Biochemist: The site on this hydroxymyristoyl-ACP dehydratase from Pseudomonadota mixes greasy side chains with an exposed strand edge and several arginines. How can a nanobody cover the hydrophobic surface while satisfying the polar groups?

The target sequence is: MDDASCGSFLIAADHPCLPGHFPGRPVVPGVVLLDEALALLFATRPGARLGSLRSVRFRLPVLPGQRVEVRQRSGEGAAVQLACRHDDETVLTASVILA

The starting nanobody is: DVQLVESGGGLVQAGGSLRLSCAASGFTFSDAYMYWGRQAPGKGREWVSGINPDGSSTAYASSVKGRFTISRDNAKNTLYLQMNNLKPEDTALYYCVKANIDLFGYYPGAETDIYWGQGTQVTVSS

Backbone model:
Amino acid sequence: MDDASCGSFLIAADHPCLPGHFPGRPVVPGVVLLDEALALLFATRPGARLGSLRSVRFRLPVLPGQRVEVRQRSGEGAAVQLACRHDDETVLTASVILA
Amino acid sequence: DVQLVESGGGLVQAGGSLRLSCAASGFTFSDAYMYWGRQAPGKGREWVSGINPDGSSTAYASSVKGRFTISRDNAKNTLYLQMNNLKPEDTALYYCVKANIDLFGYYPGAETDIYWGQGTQVTVSS
């Protein structure tokens, strides 16, 4: 398995891109998780361009303050398999299709 | 094939307004969750706004709330972003996004493909 770390991220409760409310235990929106994960992936691949995401699966919720590790594995052709994990549990997976 | 083509970008002075359009084809537009995102030079992607299939529910990043309005015309397969009171920090490549689920929610086991347009440049001069 050709699995490599892209780094990790943490979404603070005051993150400017979160929908504005904290009346309990807000969940980090999927769009925010994707934005952060893609930034880390593309930092490891200078010159690569995003085409599309396929088979994006949101497996577990992420709360603000939880650290998310991003990993990549080469797929066939222009595909890169992306996995996001918190406490060794998968929270998001996707097939990233490069342009 | 899914195609998303943005237009309406340009150079505008701070305080000004622009209206972006995204022409969609290759899928049933009225079933899709649609979004605007942006990417400033040298920075990562940032979600700006989202809208559900019938247009009845919208969401905004705190940085644009009150200044930007997302809308859709399902008869014309077109997504819009009205941007008012523009600031230099709004300078970015703006792109529309299509998904099959609400990306602002949590849906265990839910699956979607996500497609991006190529974007339209917005430059706000001070």

Structural biologist: It starts with CDR3 hydrogen-bonded along the target's strand from Leu53 to Phe58 and packed against Val31, while framework Trp47 and Trp116 add hydrophobic contact. Numbering is sequential along each chain, with no antibody scheme. All structures and binding effects here are computed, not measured, and may be mistaken.

Biochemist: Each mutant is compared with the best design so far, the incumbent, and every change is in the nanobody. What about proline 53 to glycine with tyrosine 107 to asparagine?

Structural biologist: Pro53, in CDR2, has no steady target contact, and Tyr107, in CDR3, only grazes the target's Phe58. Predicted affinity is essentially unchanged, so the starting design stays. Gly53 and Asn107 are just as peripheral, which probably explains it, although binder Phe104 gains contact with the target's His21.

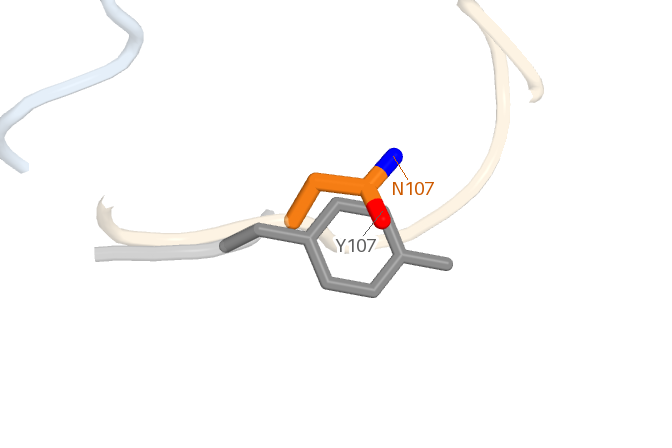
Tyrosine 107 to asparagine, with the old side chain gray and the new one orange; target residues, blue in these close-ups, are too distant to appear. Here and below, any dashes link polar atoms that lie close in one sampled model; the discussion ignores those that don't recur across predictions.

Biochemist: And alanine 32 to serine with phenylalanine 104 to methionine?

Structural biologist: Ala32, in CDR1, makes no lasting contact, while Phe104, in CDR3, packs on the target's Val31. The mutant is predicted to bind more tightly and becomes the incumbent. Met104 lies against the target's His21 and Pro29 and hydrogen-bonds to His21 through its backbone, though binder Gly109 loses its bond to Phe58. A flexible chain may fit this loop better than a ring, but Ser32, despite making no contact, could contribute.

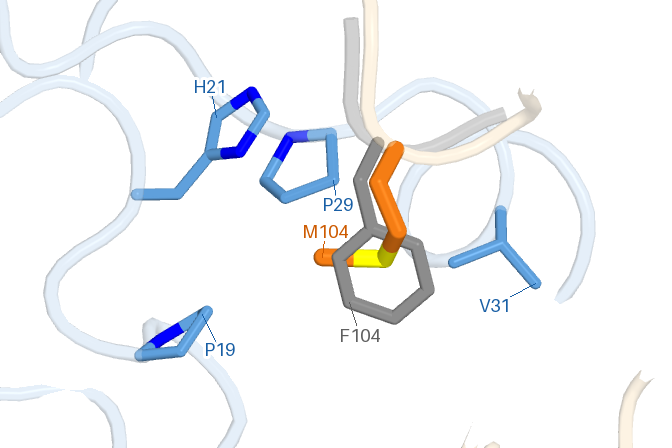
Phenylalanine 104 to methionine, with target Pro19, His21, Pro29 and Val31.

Biochemist: What happens with aspartate 113 to tyrosine and tyrosine 115 to glutamate?

Structural biologist: Both sit late in CDR3. Asp113 rests on the target's Arg54 and hydrogen-bonds to the Ser55 backbone, and Tyr115 covers Ser52 and Arg54. Predicted affinity decreases sharply. No reliable pose emerges, so the new contacts are unknown. Losing both a small acid and an aromatic ring beside Arg54 may unsettle this end of the strand.

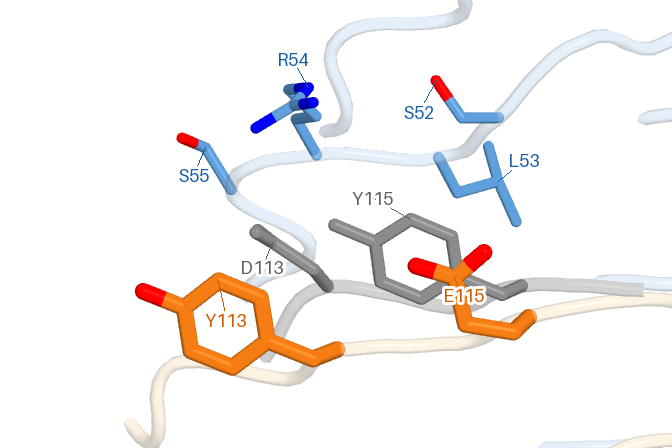
Aspartate 113 to tyrosine and tyrosine 115 to glutamate, with target Ser52, Leu53, Arg54 and Ser55.

Biochemist: How about tyrosine 106 to phenylalanine with proline 108 to lysine?

Structural biologist: In mid-CDR3, Tyr106 lies along the target from Phe58 to Pro61 and hydrogen-bonds to the backbone of Arg59 and Leu60. Pro108 brushes Phe58 and Arg59. Predicted binding is much weaker, and the complex cannot be modelled with confidence. The pair removes a hydroxyl, loosens the loop and adds positive charge near Arg59, any of which could be responsible.

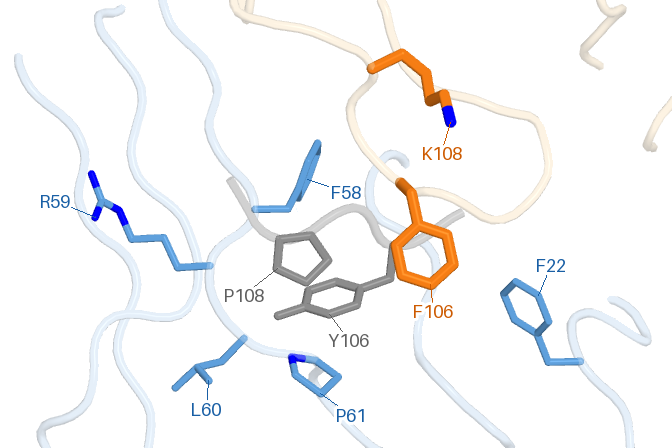
Tyrosine 106 to phenylalanine and proline 108 to lysine, overlaid on the incumbent's pose, with target Phe22, Phe58, Arg59, Leu60 and Pro61.

Biochemist: Take leucine 103 to phenylalanine with tyrosine 115 to phenylalanine.

Structural biologist: Leu103, in CDR3, packs on the target's Val31 and Phe58 and makes backbone hydrogen bonds with Gly30 and Val31. Tyr115 covers Ser52 and Arg54. These changes are expected to reduce affinity greatly. Phe103 only skims Pro29 and Gly30, without those bonds, and Phe115 keeps just Arg54. Binder Met104 also loses its His21 bond and Pro29 contact. The ring at 103 may be too bulky, though the missing hydroxyl at 115 could matter too.

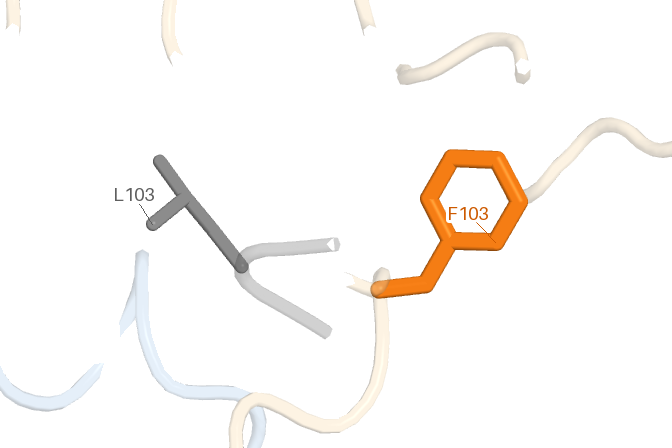
Leucine 103 to phenylalanine, with the incumbent overlaid on the mutant's pose and no target residue near enough to draw.

Biochemist: What of asparagine 100 to aspartate with tyrosine 107 to asparagine?

Structural biologist: Asn100, early in CDR3, has no steady target contact, and Tyr107 grazes the target's Phe58. Predicted affinity increases, and both changes are carried forward. Neither new residue gains a contact, and binder Met104 loses its bond to His21, so the contacts do not explain it. Asn107 was part of a neutral pair earlier, but its partner and background differed, so Asp100 cannot be given sole credit.

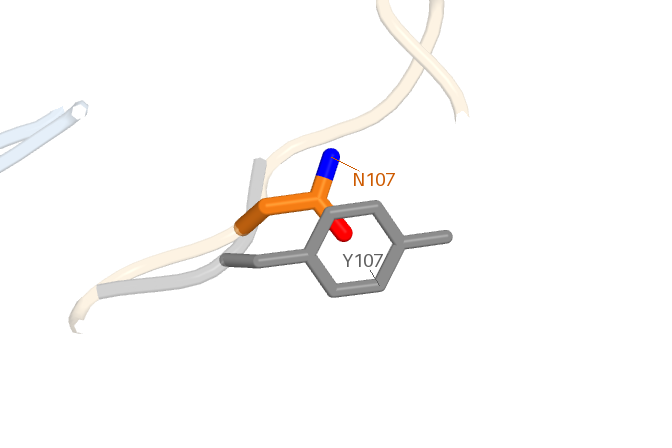
Tyrosine 107 to asparagine, with no target residue within drawing distance.

Biochemist: Suppose we take methionine 104 to phenylalanine and proline 108 to lysine.

Structural biologist: Met104 now touches the target's Pro19 and Pro29, while Pro108 sits at the edge of Phe58 and Arg59. This mutant is predicted to bind more weakly. Phe104 keeps only Pro19, Lys108 hardly reaches Phe58, and binder Leu103 loses its backbone bonds to Gly30 and Val31. Either change might have shifted the loop.

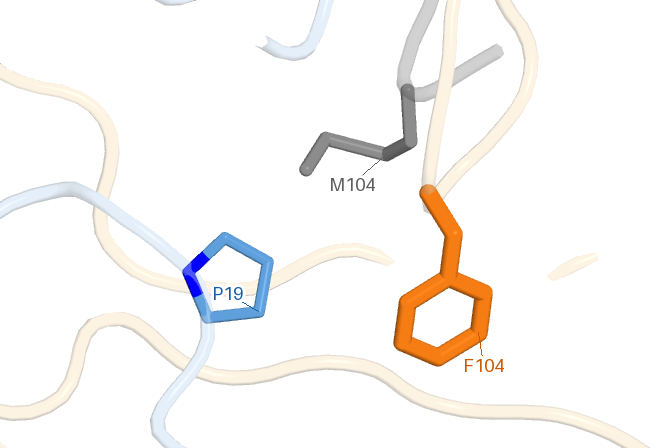
Methionine 104 to phenylalanine, with the incumbent overlaid on the mutant's pose and target Pro19 drawn.

Biochemist: And leucine 103 to proline with proline 108 to glycine?

Structural biologist: Leu103 holds the target's Gly30, Val31 and Phe58, and Pro108 lightly touches Phe58 and Arg59. Predicted affinity decreases. Pro103 retains the backbone bonds and Phe58 but no longer packs on Val31, and Gly108 remains marginal. Binder Ile101 also loses Phe58. Proline may fill the space less well, and glycine may make the loop too mobile.

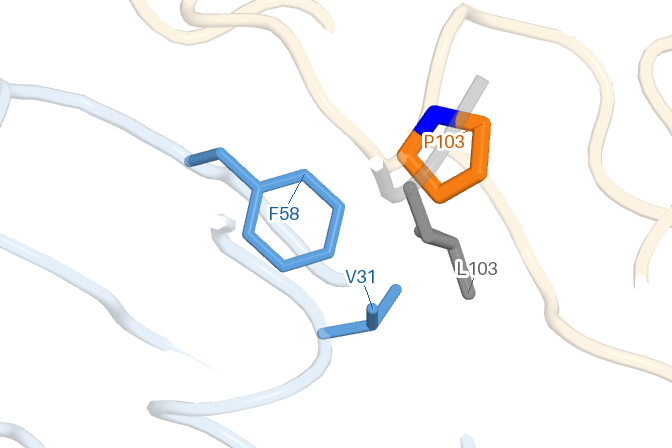
Leucine 103 to proline, with target Val31 and Phe58.

Biochemist: How does leucine 103 to tryptophan fare with tyrosine 115 to leucine?

Structural biologist: Leu103 sits against the target's Val31 and Phe58, and Tyr115 here rests on Ser52. A large decrease in affinity is predicted. Trp103 makes only glancing contacts and loses the backbone bonds, while Leu115 has no steady contact. The indole is probably too large to seat, but both positions let go, so they may share the blame.

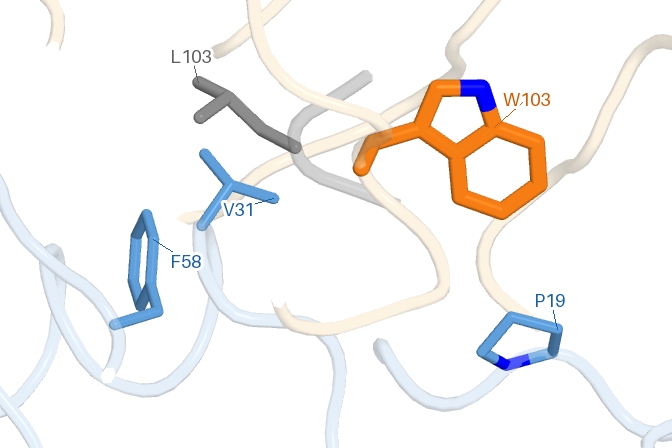
Leucine 103 to tryptophan, with target Pro19, Val31 and Phe58.

Biochemist: What about threonine 58 to proline with leucine 103 to isoleucine?

Structural biologist: The binder's Thr58, in CDR2, makes no lasting contact, whereas Leu103 touches the target's Gly30, Val31 and Phe58. The mutant is predicted to bind far more weakly. Yet Ile103 keeps all of leucine's contacts and Pro58 makes none, so the contacts offer no explanation. Proline could distort the nanobody's own backbone, or isoleucine's branching could strain the fit.

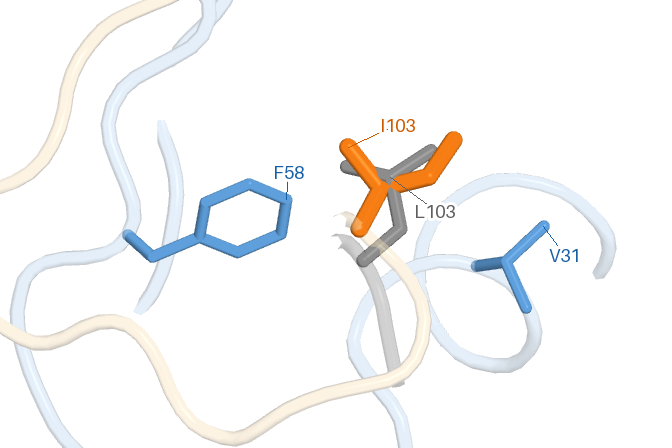
Leucine 103 to isoleucine, with target Val31 and Phe58.

Biochemist: What does alanine 110 to glutamine do?

Structural biologist: Ala110, in CDR3, is only loosely in touch with the target's Val56, Arg57 and Phe58. The change is expected to enhance affinity, giving a new incumbent. Gln110 makes a backbone hydrogen bond with Phe58. Binder Asn107 now packs on Phe58 and bonds to the Gly30 backbone, and Pro108 gains Leu60, although Glu111 and Thr112 lose bonds to Ser55. The glutamine side chain has no clear target contact, so it probably acts through loop shape.

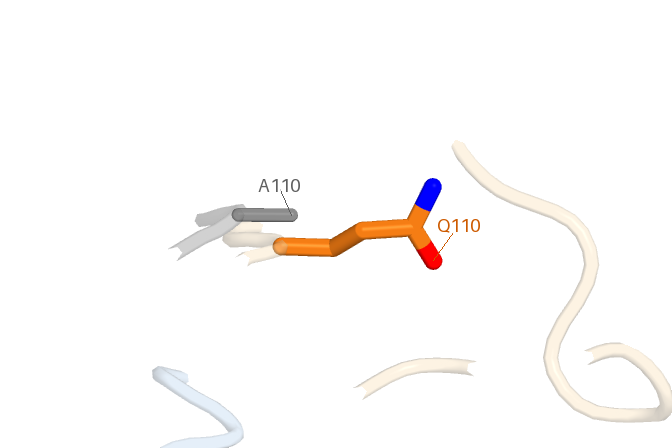
Alanine 110 to glutamine, with no target residue close enough to show.

Biochemist: And glycine 105 to phenylalanine?

Structural biologist: Gly105, in CDR3, just brushes the target's Phe22. Predicted binding is weaker. Phe105 does pack on Phe22, but binder Met104 loses Val31, and Asn107 loses Gly30 and Phe58. The new aromatic contact seems to cost more in loop geometry than it returns.

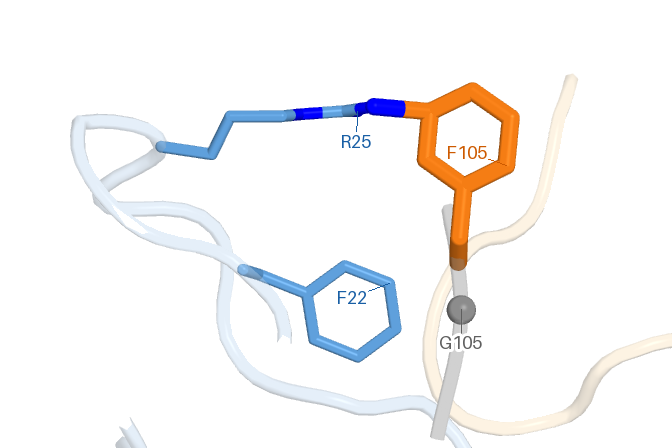
Glycine 105 to phenylalanine, with target Phe22 and Arg25.

Biochemist: How about glutamine 110 to glutamate?

Structural biologist: Gln110 pairs its backbone with the target's Phe58. Predicted affinity decreases. Glu110 loses that bond and forms no salt bridge with nearby Arg57, while binder Met104 and Asn107 lose the same contacts as in the previous mutant. Glutamate is about glutamine's size, so charge or hydrogen bonding is the likely cause, perhaps repulsion from the binder's Glu111.

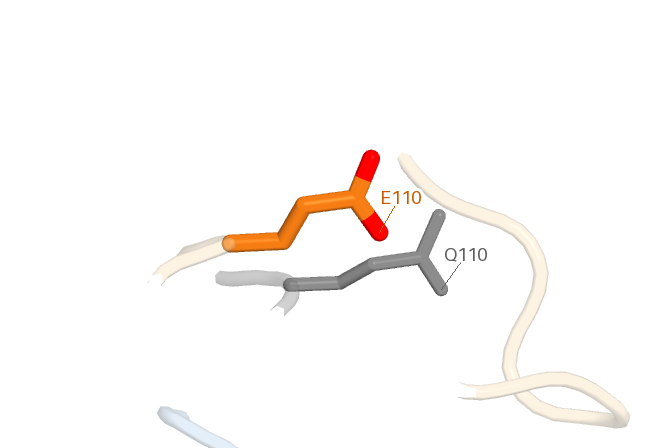
Glutamine 110 to glutamate, with no target residue near enough to appear.

Biochemist: Consider leucine 103 to phenylalanine with isoleucine 114 to valine.

Structural biologist: Leu103 engages the target's Gly30, Val31 and Phe58. Ile114, late in CDR3, packs on Leu53 and Val56 and pairs its backbone with Leu53. Together the changes are expected to reduce affinity substantially. Phe103 trades all of leucine's contacts for Phe22, and the shorter Val114 keeps Leu53 but misses Val56. One side chain looks too large and the other too small, though their effects cannot be separated.

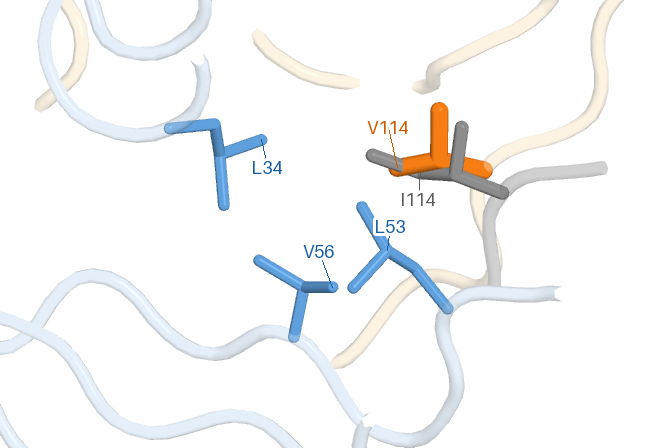
Isoleucine 114 to valine, with target Leu34, Leu53 and Val56.

Biochemist: What happens with proline 53 to alanine and methionine 104 to phenylalanine?

Structural biologist: The binder's Pro53 has no steady contact. Met104 packs on the target's Pro29 and Val31 and bonds to His21 through its backbone. Predicted binding is much weaker. Ala53 stays out of contact, and Phe104 retains only Val31. That fits a preference for methionine, although position 104 never changes alone in these comparisons.

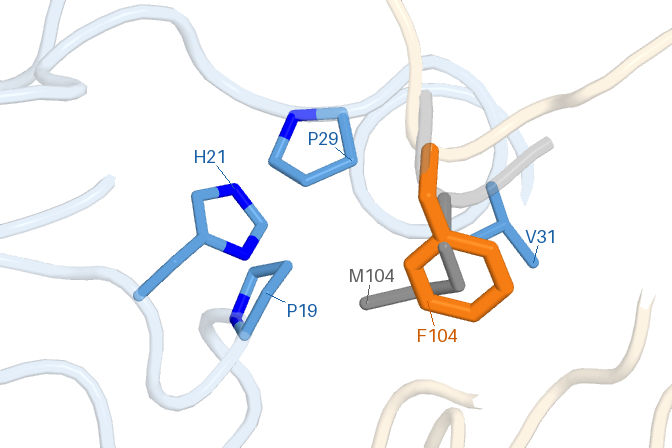
Methionine 104 to phenylalanine, with target Pro19, His21, Pro29 and Val31.

Biochemist: And proline 108 to leucine?

Structural biologist: Pro108 now rests on the target's Leu60 and Pro61. The mutant is predicted to bind more weakly. Leu108 reaches further, from Phe58 to Pro61, but binder Asn107 loses Gly30 and Phe58, and Gln110 loses its backbone bond. Proline's rigidity probably positions those neighbors, which would also fit the lysine and glycine mutants.

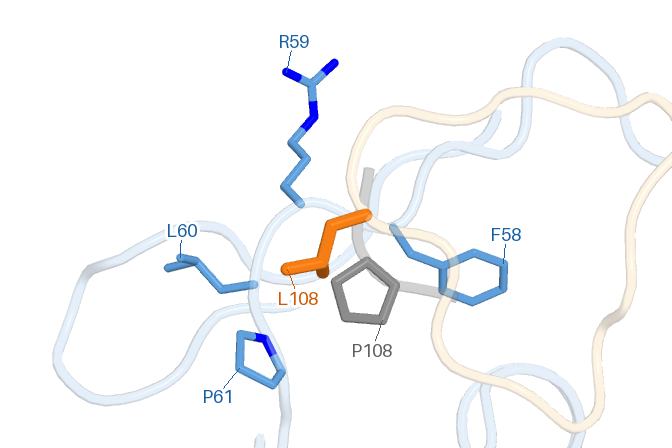
Proline 108 to leucine, with target Phe58, Arg59, Leu60 and Pro61.

Biochemist: What of aspartate 113 to threonine with isoleucine 114 to serine?

Structural biologist: Asp113 touches the target's Arg54 and bonds to the Ser55 backbone, while Ile114 covers Leu53 and Val56. Predicted affinity decreases steeply. Thr113 keeps Arg54 but loses the bond, and Ser114 keeps its backbone pairing but none of the packing. Strand pairing apparently needs side-chain support, whether from the acid, the hydrophobe or both.

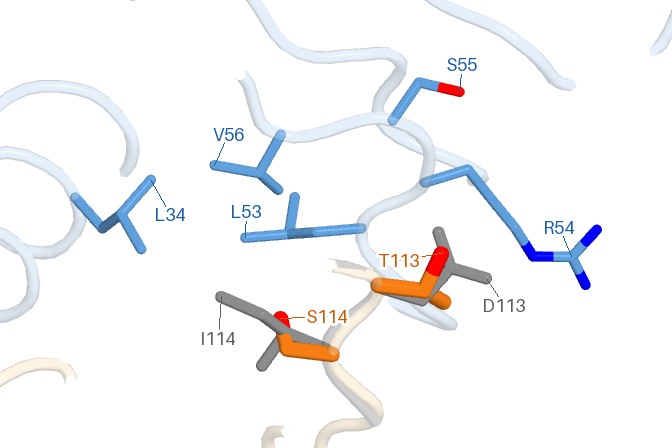
Aspartate 113 to threonine and isoleucine 114 to serine, with target Leu34, Leu53, Arg54, Ser55 and Val56.

Biochemist: How does leucine 103 to histidine fare?

Structural biologist: Leu103 packs on the target's Val31 and Phe58, with backbone bonds to Gly30 and Val31. This change is expected to reduce affinity severely, and no trustworthy pose is found. With nothing else altered, the effect belongs to position 103. A flat, polar ring probably suits this greasy spot poorly.

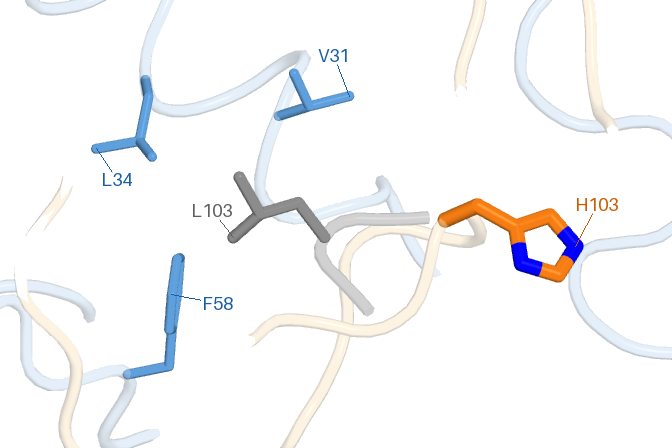
Leucine 103 to histidine, overlaid on the incumbent's pose, with target Val31, Leu34 and Phe58.

Biochemist: And leucine 103 to aspartate with asparagine 107 to tyrosine?

Structural biologist: Leu103 makes those same contacts, and Asn107 packs on the target's Phe58 and bonds to the Gly30 backbone. Predicted binding is far weaker, again without a dependable pose. Burying a carboxylate among hydrophobic residues is usually costly, and tyrosine may not reproduce asparagine's bond.

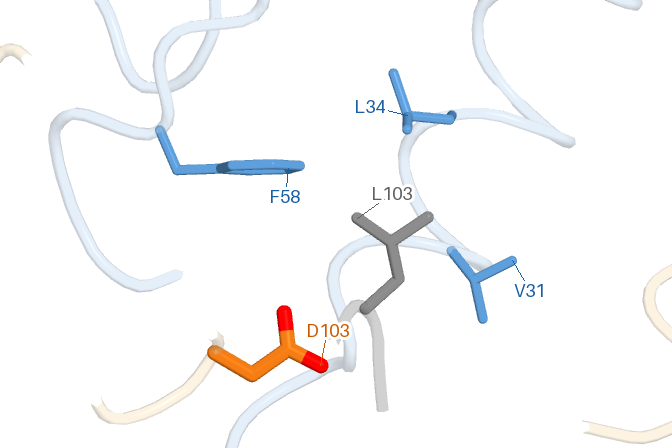
Leucine 103 to aspartate, overlaid on the incumbent's pose, with target Val31, Leu34 and Phe58.

Biochemist: Which design is best overall?

Structural biologist: The incumbent that gained Gln110, which also carries Ser32, Asp100, Met104 and Asn107. It is predicted to bind much more tightly than the start, and its interface is modelled with confidence.

Its sequence is: DVQLVESGGGLVQAGGSLRLSCAASGFTFSDSYMYWGRQAPGKGREWVSGINPDGSSTAYASSVKGRFTISRDNAKNTLYLQMNNLKPEDTALYYCVKADIDLMGYNPGQETDIYWGQGTQVTVSS

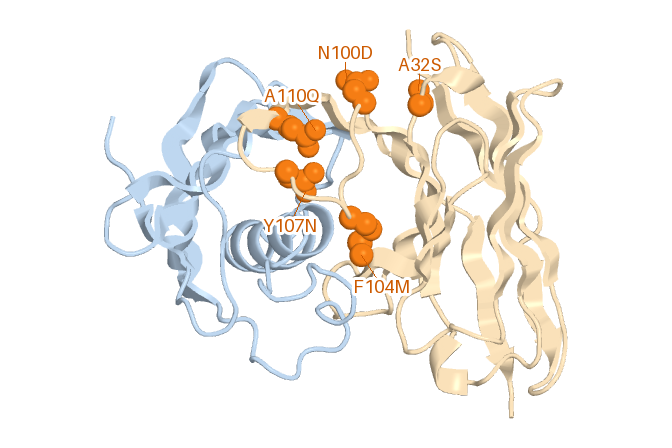
The final complex, with the target pale blue, the binder pale orange and side chains that differ from the start as orange spheres.

Biochemist: So what does this target want from a binder?

Structural biologist: The predictions favor a CDR3 that pairs with the target's strand at Leu53, Val56 and Phe58. Along it, binder Ile114 supplies hydrophobic bulk, Asp113 and Tyr115 lie against Arg54, and Glu111 forms a salt bridge with Arg57. Framework Trp47, Trp116 and Arg45 add packing at the Val31, Leu38 and Leu50 surfaces.

They also favor leucine at 103, against the target's Val31 and Phe58, with its backbone bonded to Gly30 and Val31. Flexible Met104 and polar Asn107 appear to suit the surrounding surface, while small Gly105, rigid Pro108 and neutral Gln110 seem to maintain the loop's shape. The clearest things to avoid are histidine at 103, phenylalanine at 105, leucine at 108 and glutamate at 110. Paired changes also argue against other replacements at 103, shrinking 114, and removing the acid at 113 or the tyrosines at 106 and 115. An extra contact is not expected to help if it pulls neighboring residues off the target.